The starting design was a 120-residue nanobody against a bacterial CENP-V/GFA domain-containing protein.

Target sequence: MRIFSGKCLCGQVQVSLRGEPLRVGICHCMDCRKESGSAFTFYGIWRADQFERTGDTSEFQGRCFCPGCGSRVFSVDAREAEVKLGILSDAPTSLKPSYELWIKRREPWLRPVEGAEQYQQDRERAADEGPVDTRY

Starting binder sequence: EVQLVESGGGLVQPGGSLTLSCAASGSISRFYIMAWYRQAPGKKRELVAEIYRSGSIDYMDSVKGRFTISRDNAKNSVYLQMNSLRAEDTAVYYCAAKESVIPDSRIDHWGQGTLVTVSS

Backbone model:
């Protein structure tokens, strides 16, 4: 079983992830750009029961960051933990995104990740869980 | 459980206008994203417009400049003003809401849809 470890810039927030992530992605949407201060985010998502953390975090609307150094570290709900992969201790991480979201916002100088599915906006799989359309 | 109810769909000629409404049974201020999706026959459901809790708005390219999403937190409602309608805008339109900020997480609430038909 693989274990991934990570820390914020100052080290007081630490994470441990047991096992493989459910998914690894890049998102170019406006919120992801603003929260990272970058042209995109690179993240992995694990089940909440695969995720452990120590240290104190502050949060803005579900987005956790280290109050001491400002590192954006993760977001967690009852089901999943999204970890900003830049905080992992090993670089390179050996994790590769399998998809990119919101590619309509991708900077023109960034190349698509080879082999990753490309989505103009969010992935259609979220929409596939909606009502079955029988009225048309 | 929050319920979303769309209204305002109907038959309209090309170049016409419609306003779709989505009424929520509870407060919408807690949702990270509210959105309109549409699904035409034989096609995958697609995101039309979304409005974030921050007030940021995004549109699919083919509707930009013609459609306007807005919300009224006091009325717990989200609207889609559709102008300069085209035949390709014919679809069932769904209101959707997402609570979590985690990327690629599921849509938490869906409406039952309202049919928009643009017929020459």
């Amino acid at each position: 079983m693989r274990i991934f470890s990570g820390k914020c810039l100052c080290g007081q927030v630490q994470v441990s992830l047991r096992g493989e992530p459910l998914r690894v992605g890049i998102c170019h949407c406006m919120d992801c750009r603003k929260e990272s201060g970058s042209a995109f985010t690179f993240y992995g998502i694990w089940r909440a029961d695969q995720f452990e953390r120590t240290g104190d975090t502050s949060e803005f609307q579900g987005r956790c960051f280290c109050p001491g150094c400002g590192s954006r570290v993760f977001s967690v709900d009852a089901r999943e933990a999204e970890v900003k992969l830049g905080i992992l201790s090993d670089a390179p991480t050996s994790l590769k995104p399998s998809y990119e979201l919101w590619i309509k916002r991708r900077e023109p100088w960034l190349r698509p990740v080879e082999g990753a599915e490309q989505y103009q906006q969010d992935r259609e799989r979220a929409a596939d869980e909606g009502p079955v359309d029988t009225r048309y | 459980e929050v319920q979303l109810v769309e209204s305002g769909g109907g038959l309209v000629q090309p170049g016409g206008s419609l306003t779709l409404s989505c009424a929520a049974s509870g407060s919408i201020s807690r949702f990270y994203i509210m959105a309109w999706y549409r699904q035409a026959p034989g096609k995958k459901r697609e995101l039309v417009a979304e409005i974030y809790r921050s007030g940021s708005i995004d549109y699919m390219d083919s509707v930009k400049g013609r459609f306007t999403i807005s919300r009224d937190n006091a009325k717990n409602s989200v609207y889609l003003q559709m102008n300069s309608l085209r035949a390709e805008d014919t679809a069932v339109y769904y209101c959707a809401a997402k609570e979590s900020v985690i990327p690629d997480s599921r849509i938490d609430h869906w409406g039952q849809g309202t049919l928009v038909t643009v017929s020459s």

All structures and binding effects were computed from a model's assessment of the interface, not measured. Numbering is sequential along each chain, rather than by an antibody scheme.

The binder's CDR3 laid Ile102 across the target's strands and set Asp104 among target arginines. CDR1 met target Asp31 and Arg63, CDR2 reached target Gln61, Trp102 and Arg105, and the framework lay along the target's C-terminal tail.

## Design 1: position 106

The mutation p.Arg106Lys replaced a CDR3 arginine that rested against the similarly charged target Arg79. It was predicted to be binding-neutral, so the start remained the parent sequence, the best design so far. Lysine lost the packing but stayed near target Arg79, presumably preserving any repulsion.

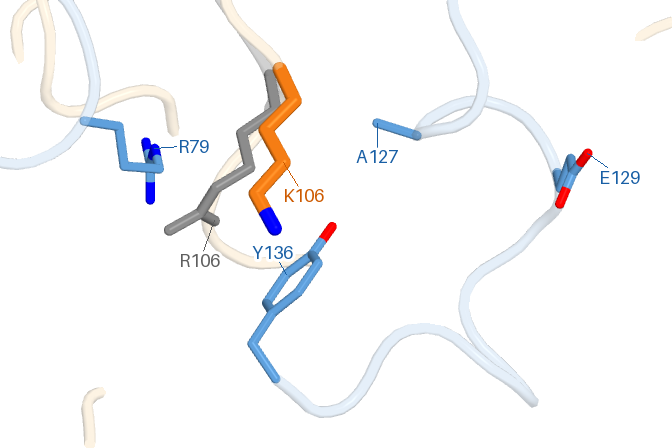
Close-up of p.Arg106Lys, with the old side chain gray, the new one orange, and target Arg79, Ala127, Glu129 and Tyr136 blue. In every panel, a dashed line is a polar contact in that particular model; only those that persist from model to model count as bonds in the text.

## Design 2: positions 52 and 102

In p.Tyr52Trp/p.Ile102Val, the original CDR2 tyrosine grazed target Asp31 and Trp102, while the isoleucine nestled against target Ile45, Ser75, Val76, Asp77, Glu80 and Glu82. Relative to the parent sequence, the pair kept predicted affinity at baseline and was set aside.

Trp52 packed against target Cys29, Asp31 and Trp102. Val102 retained only target Ile45, Ser75 and Glu82, and binder Ser100 settled against target Asp77. Gains and losses in packing may have cancelled, or each may have mattered little.

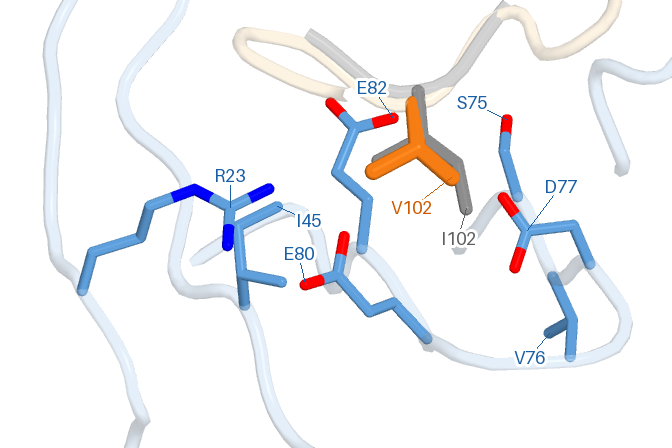
The p.Ile102Val site with target Ile45, Ser75, Val76, Asp77, Glu80 and Glu82.

## Design 3: position 100

The CDR3 mutation p.Ser100Asp replaced a serine hydrogen-bonded to target Asp77. As a result, predicted affinity was lost, and the parent sequence stood. Asp100 still touched that aspartate, but trading a hydrogen bond for neighbouring negative charges probably made the contact unfavorable.

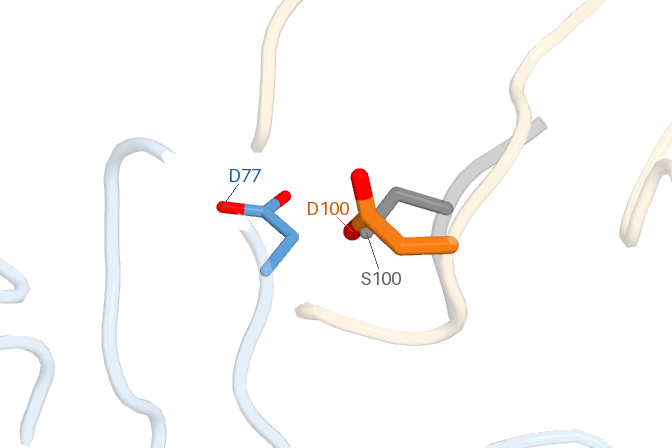
The p.Ser100Asp site with target Asp77.

## Design 4: positions 56 and 102

The pair p.Ser56Glu/p.Ile102Thr changed a CDR2 serine that brushed target Asp31 and the isoleucine seated on the target patch around Ile45. When the binder carried both, its predicted affinity fell sharply, and neither was kept.

The binder could not be placed reliably, leaving no contacts to interpret. Threonine may have been too polar where the similarly sized valine had been tolerated, or glutamate may have repelled target Asp31.

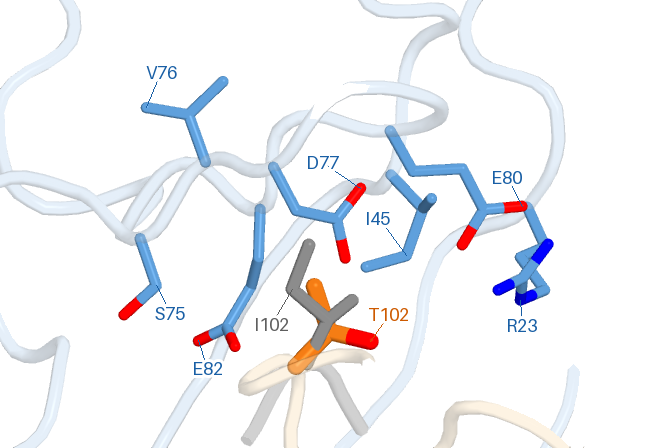
The p.Ile102Thr site with target Ile45, Ser75, Val76 and Glu82.

## Design 5: positions 50 and 52

Both mutations in p.Glu50Lys/p.Tyr52Ser lay in CDR2. Glu50 leaned on target Trp102 near target Asp122, and Tyr52 skimmed target Asp31 and Trp102. The pair was notable for leaving predicted binding about unchanged despite a charge reversal, and it was not adopted.

Lys50 kept the tryptophan contact and formed a salt bridge with target Asp122, while Ser52 only just reached target Asp31. Binder Arg53 no longer sat near target Arg63. The contacts did not explain why better charge matching brought no benefit.

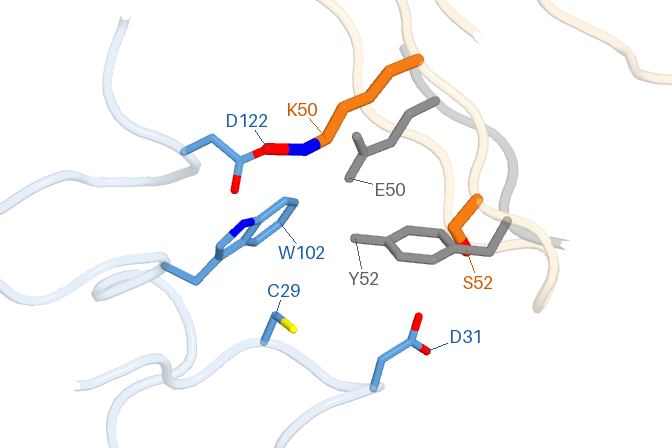
The p.Glu50Lys/p.Tyr52Ser sites with target Cys29, Asp31, Trp102 and Asp122.

## Design 6: position 32

The CDR1 mutation p.Tyr32His replaced a tyrosine that hydrogen-bonded to target Asp31 and Arg63 and packed against the former. In the modelled complex, this was an affinity-enhancing change, and the design became the parent sequence.

His32 made only glancing contact with those residues. Binder Arg53 lost its hydrogen bond to the target Gln61 backbone, along with its proximity to target Arg63. Reduced repulsion may have helped, but the same separation had accompanied no gain in design 5, so the cause remained unclear.

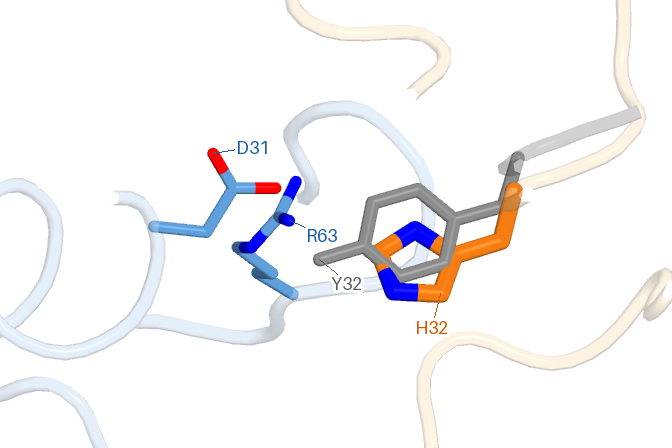
The p.Tyr32His site with target Asp31 and Arg63.

## Design 7: position 53

In CDR2, p.Arg53Leu replaced an arginine lying against target Gln61. It was computed to be binding-neutral and was not kept. Leucine made the same contact, suggesting that this packing needed no charge. Elsewhere, binder Asp104 lost its salt bridge to target Arg125.

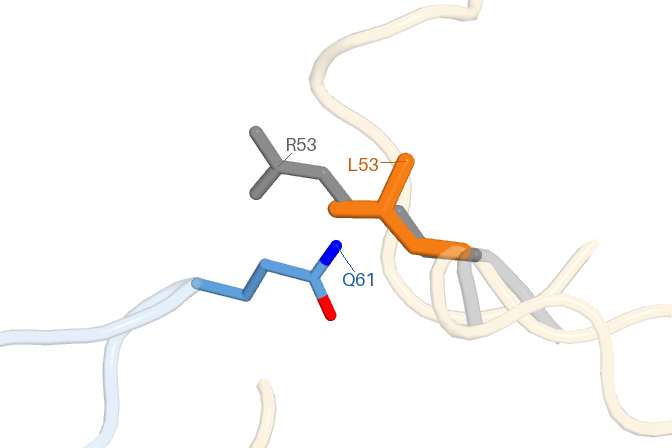
The p.Arg53Leu site with target Gln61.

## Design 8: position 52

The mutation p.Tyr52Glu replaced a tyrosine in light contact with target Asp31, Trp102 and Asp122. With the parent sequence as baseline, it lowered predicted affinity and was dropped. Glu52 sat near target Asp31, probably repelling it, and binder Asp104 stopped packing against target Arg23.

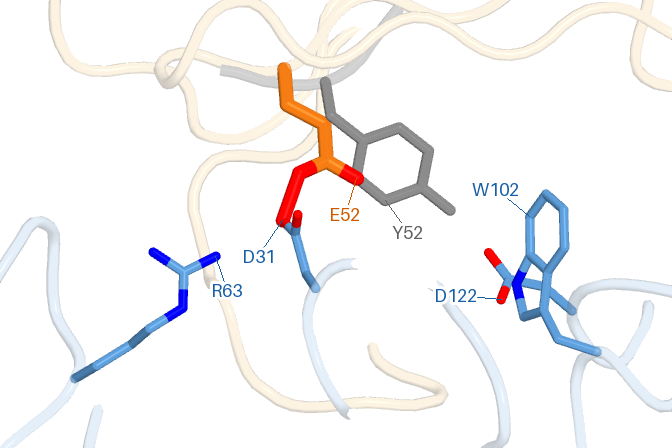
The p.Tyr52Glu site with target Asp31, Arg63, Trp102 and Asp122.

## Design 9: position 54

The CDR2 mutation p.Ser54Asp replaced a serine hydrogen-bonded to target Asp31. Much predicted affinity was lost as a result, and the parent sequence stayed.

As in design 3, an acid now faced an acid, a likely source of repulsion. Other contacts also disappeared: binder Glu50 and Asp104 lost packing against target Trp102 and Arg23, respectively, and binder Lys98 lost a salt bridge to target Asp122.

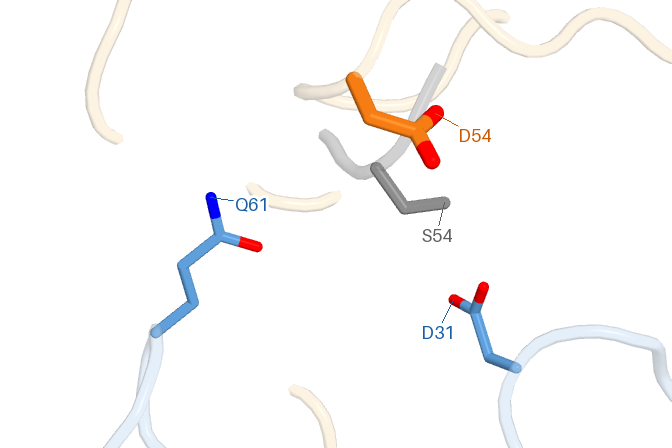
The p.Ser54Asp site with target Asp31 and Gln61.

## Design 10: position 102

The single mutation p.Ile102Glu replaced the isoleucine covering target Ile45, Ser75, Val76, Asp77, Glu80 and Glu82. When the binder carried it, expected affinity fell steeply, and the design was discarded. No dependable binding arrangement emerged. Burying a carboxylate on a partly hydrophobic, partly acidic surface was plausibly too costly.

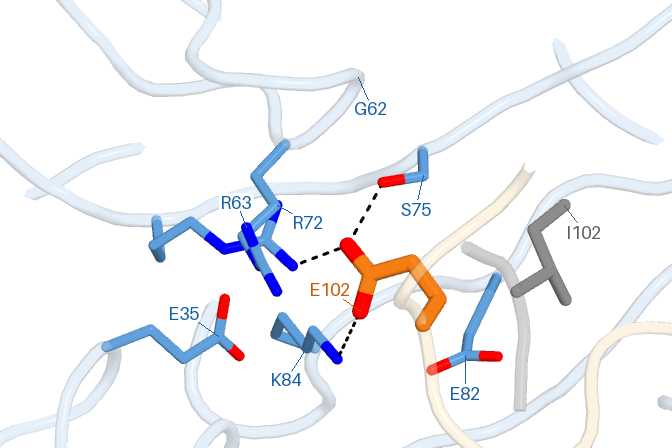
The p.Ile102Glu site with target Arg63, Arg72, Ser75, Glu82 and Lys84.

## Design 11: positions 33 and 106

The pair p.Ile33Lys/p.Arg106Pro changed a CDR1 isoleucine that scarcely reached target Asp122, and the CDR3 arginine near target Arg79, by now salt-bridged to target Glu129. It merited attention because it improved predicted binding, and both mutations entered the parent sequence.

Lys33 formed a salt bridge with target Asp122, Pro106 brushed target Arg79 and Arg125, and binder Glu50 gained a hydrogen bond to target Gln121. The new charge pair, reduced repulsion or a stiffer loop could have contributed, but neither mutation was tested alone.

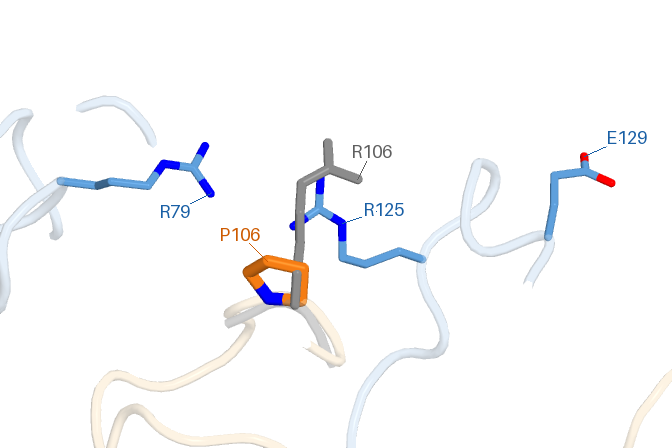
The p.Arg106Pro site with target Arg79, Arg125 and Glu129.

## Design 12: position 104

In CDR3, p.Asp104Trp replaced an aspartate that packed against target Arg23, Tyr99 and Arg123 and formed salt bridges with both arginines. For the modelled complex, this was an affinity-reducing change, and it was not retained.

Trp104 kept the packing and added target Tyr119, but lost the salt bridges and a backbone hydrogen bond to target Arg23. Extra surface apparently could not replace charge pairing.

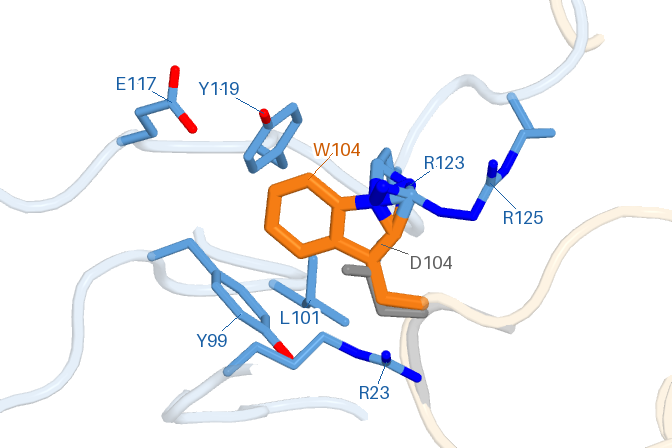
The p.Asp104Trp site with target Arg23, Tyr99, Tyr119 and Arg123.

## Design 13: position 58

The CDR2 mutation p.Asp58Ile replaced an aspartate that rested on target Trp102, paired with target Lys104 and Arg105, and hydrogen-bonded to target Gln121. It was a predicted loss for binding, leaving the parent sequence unchanged.

Ile58 kept only the tryptophan contact. Binder Glu50 and Tyr52 lost their packing on that ring, and Glu50 its bond to target Gln121. A new backbone hydrogen bond from binder Gly113 to target Arg135 seemingly could not offset these losses and the missing salt bridges.

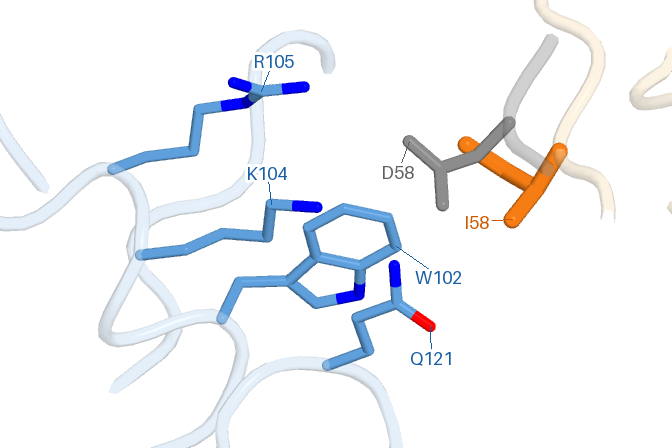
The p.Asp58Ile site with target Trp102, Lys104, Arg105 and Gln121.

## Design 14: position 52

The mutation p.Tyr52Arg replaced a tyrosine that now lay against target Trp102. Compared with the parent sequence, it raised predicted affinity and was carried forward.

Arg52 formed salt bridges with target Asp31 and Asp122, although binder Glu50 lost its hydrogen bond to target Gln121. Charge matching offered a consistent explanation for this position: arginine helped, glutamate hurt, and designs with uncharged tryptophan or serine, each alongside another mutation, were neutral.

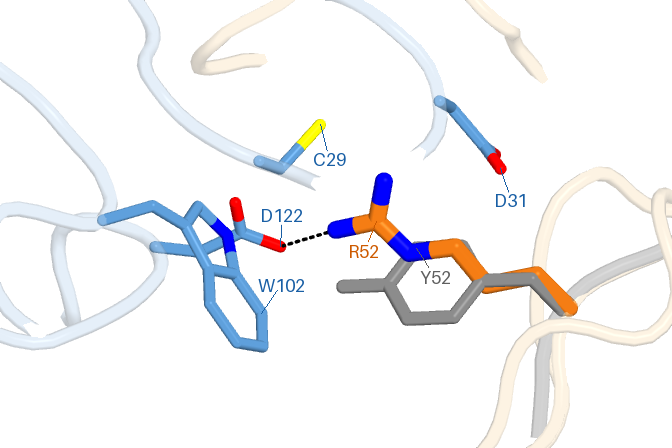
The p.Tyr52Arg site with target Cys29, Asp31, Trp102 and Asp122.

## Design 15: positions 98 and 104

In CDR3, p.Lys98Tyr/p.Asp104Gln changed a lysine that grazed target Asp122 and the aspartate that paired with target Arg23 and Arg123, touched target Tyr99 and made a backbone hydrogen bond to target Arg125. The result was a large loss of predicted affinity, and the pair was rejected.

Tyr98 found no stable partner. Gln104 kept the packing and hydrogen-bonded to target Tyr99, but lacked the salt bridges and backbone bond. Binder Val101 also lost contact with target Arg63. Removing the negative charge was a plausible cause, as in design 12, though the two mutations' effects could not be separated.

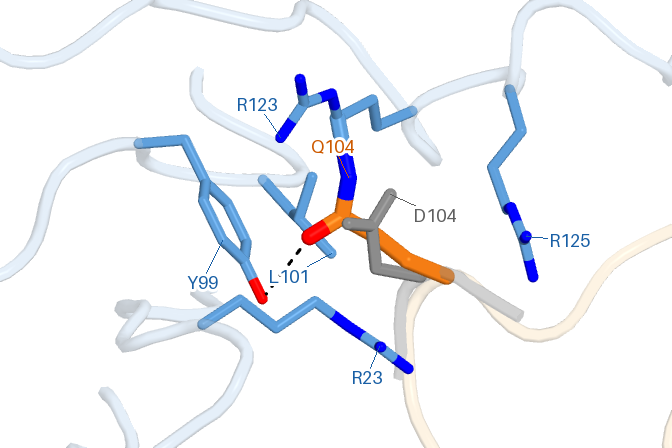
The p.Asp104Gln site with target Arg23, Tyr99, Arg123 and Arg125.

## The resulting binder

Design 14 was the best overall. It carried p.Tyr32His/p.Ile33Lys/p.Tyr52Arg/p.Arg106Pro and was predicted to bind far better than the start, with a confidently modelled interface.

Final binder sequence: EVQLVESGGGLVQPGGSLTLSCAASGSISRFHKMAWYRQAPGKKRELVAEIRRSGSIDYMDSVKGRFTISRDNAKNSVYLQMNSLRAEDTAVYYCAAKESVIPDSPIDHWGQGTLVTVSS

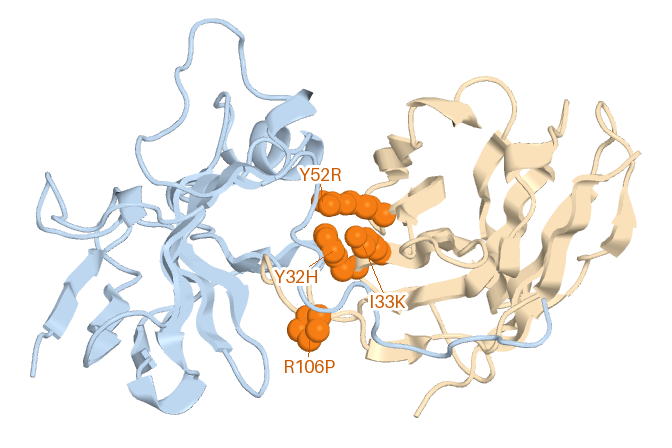
The whole final complex, with the target pale blue, the binder pale orange and side chains differing from the start as orange spheres.

The predictions favored a hydrophobic side chain at binder position 102, with isoleucine retained and valine apparently tolerated, and aspartates at binder positions 58 and 104 facing the target's basic patches. Opposite target Asp31 and Asp122, they favored binder Arg52. They also preferred binder His32, for unclear reasons, and Lys33 with Pro106 as a pair, while position 53 accepted arginine or leucine.

They disfavored acids at binder positions 52, 54, 100 and 102, all facing target carboxylates, with hydrogen-bonding serines better suited to 54 and 100. They likewise disfavored trading the salt bridges of binder Asp58 or Asp104 for hydrophobic bulk.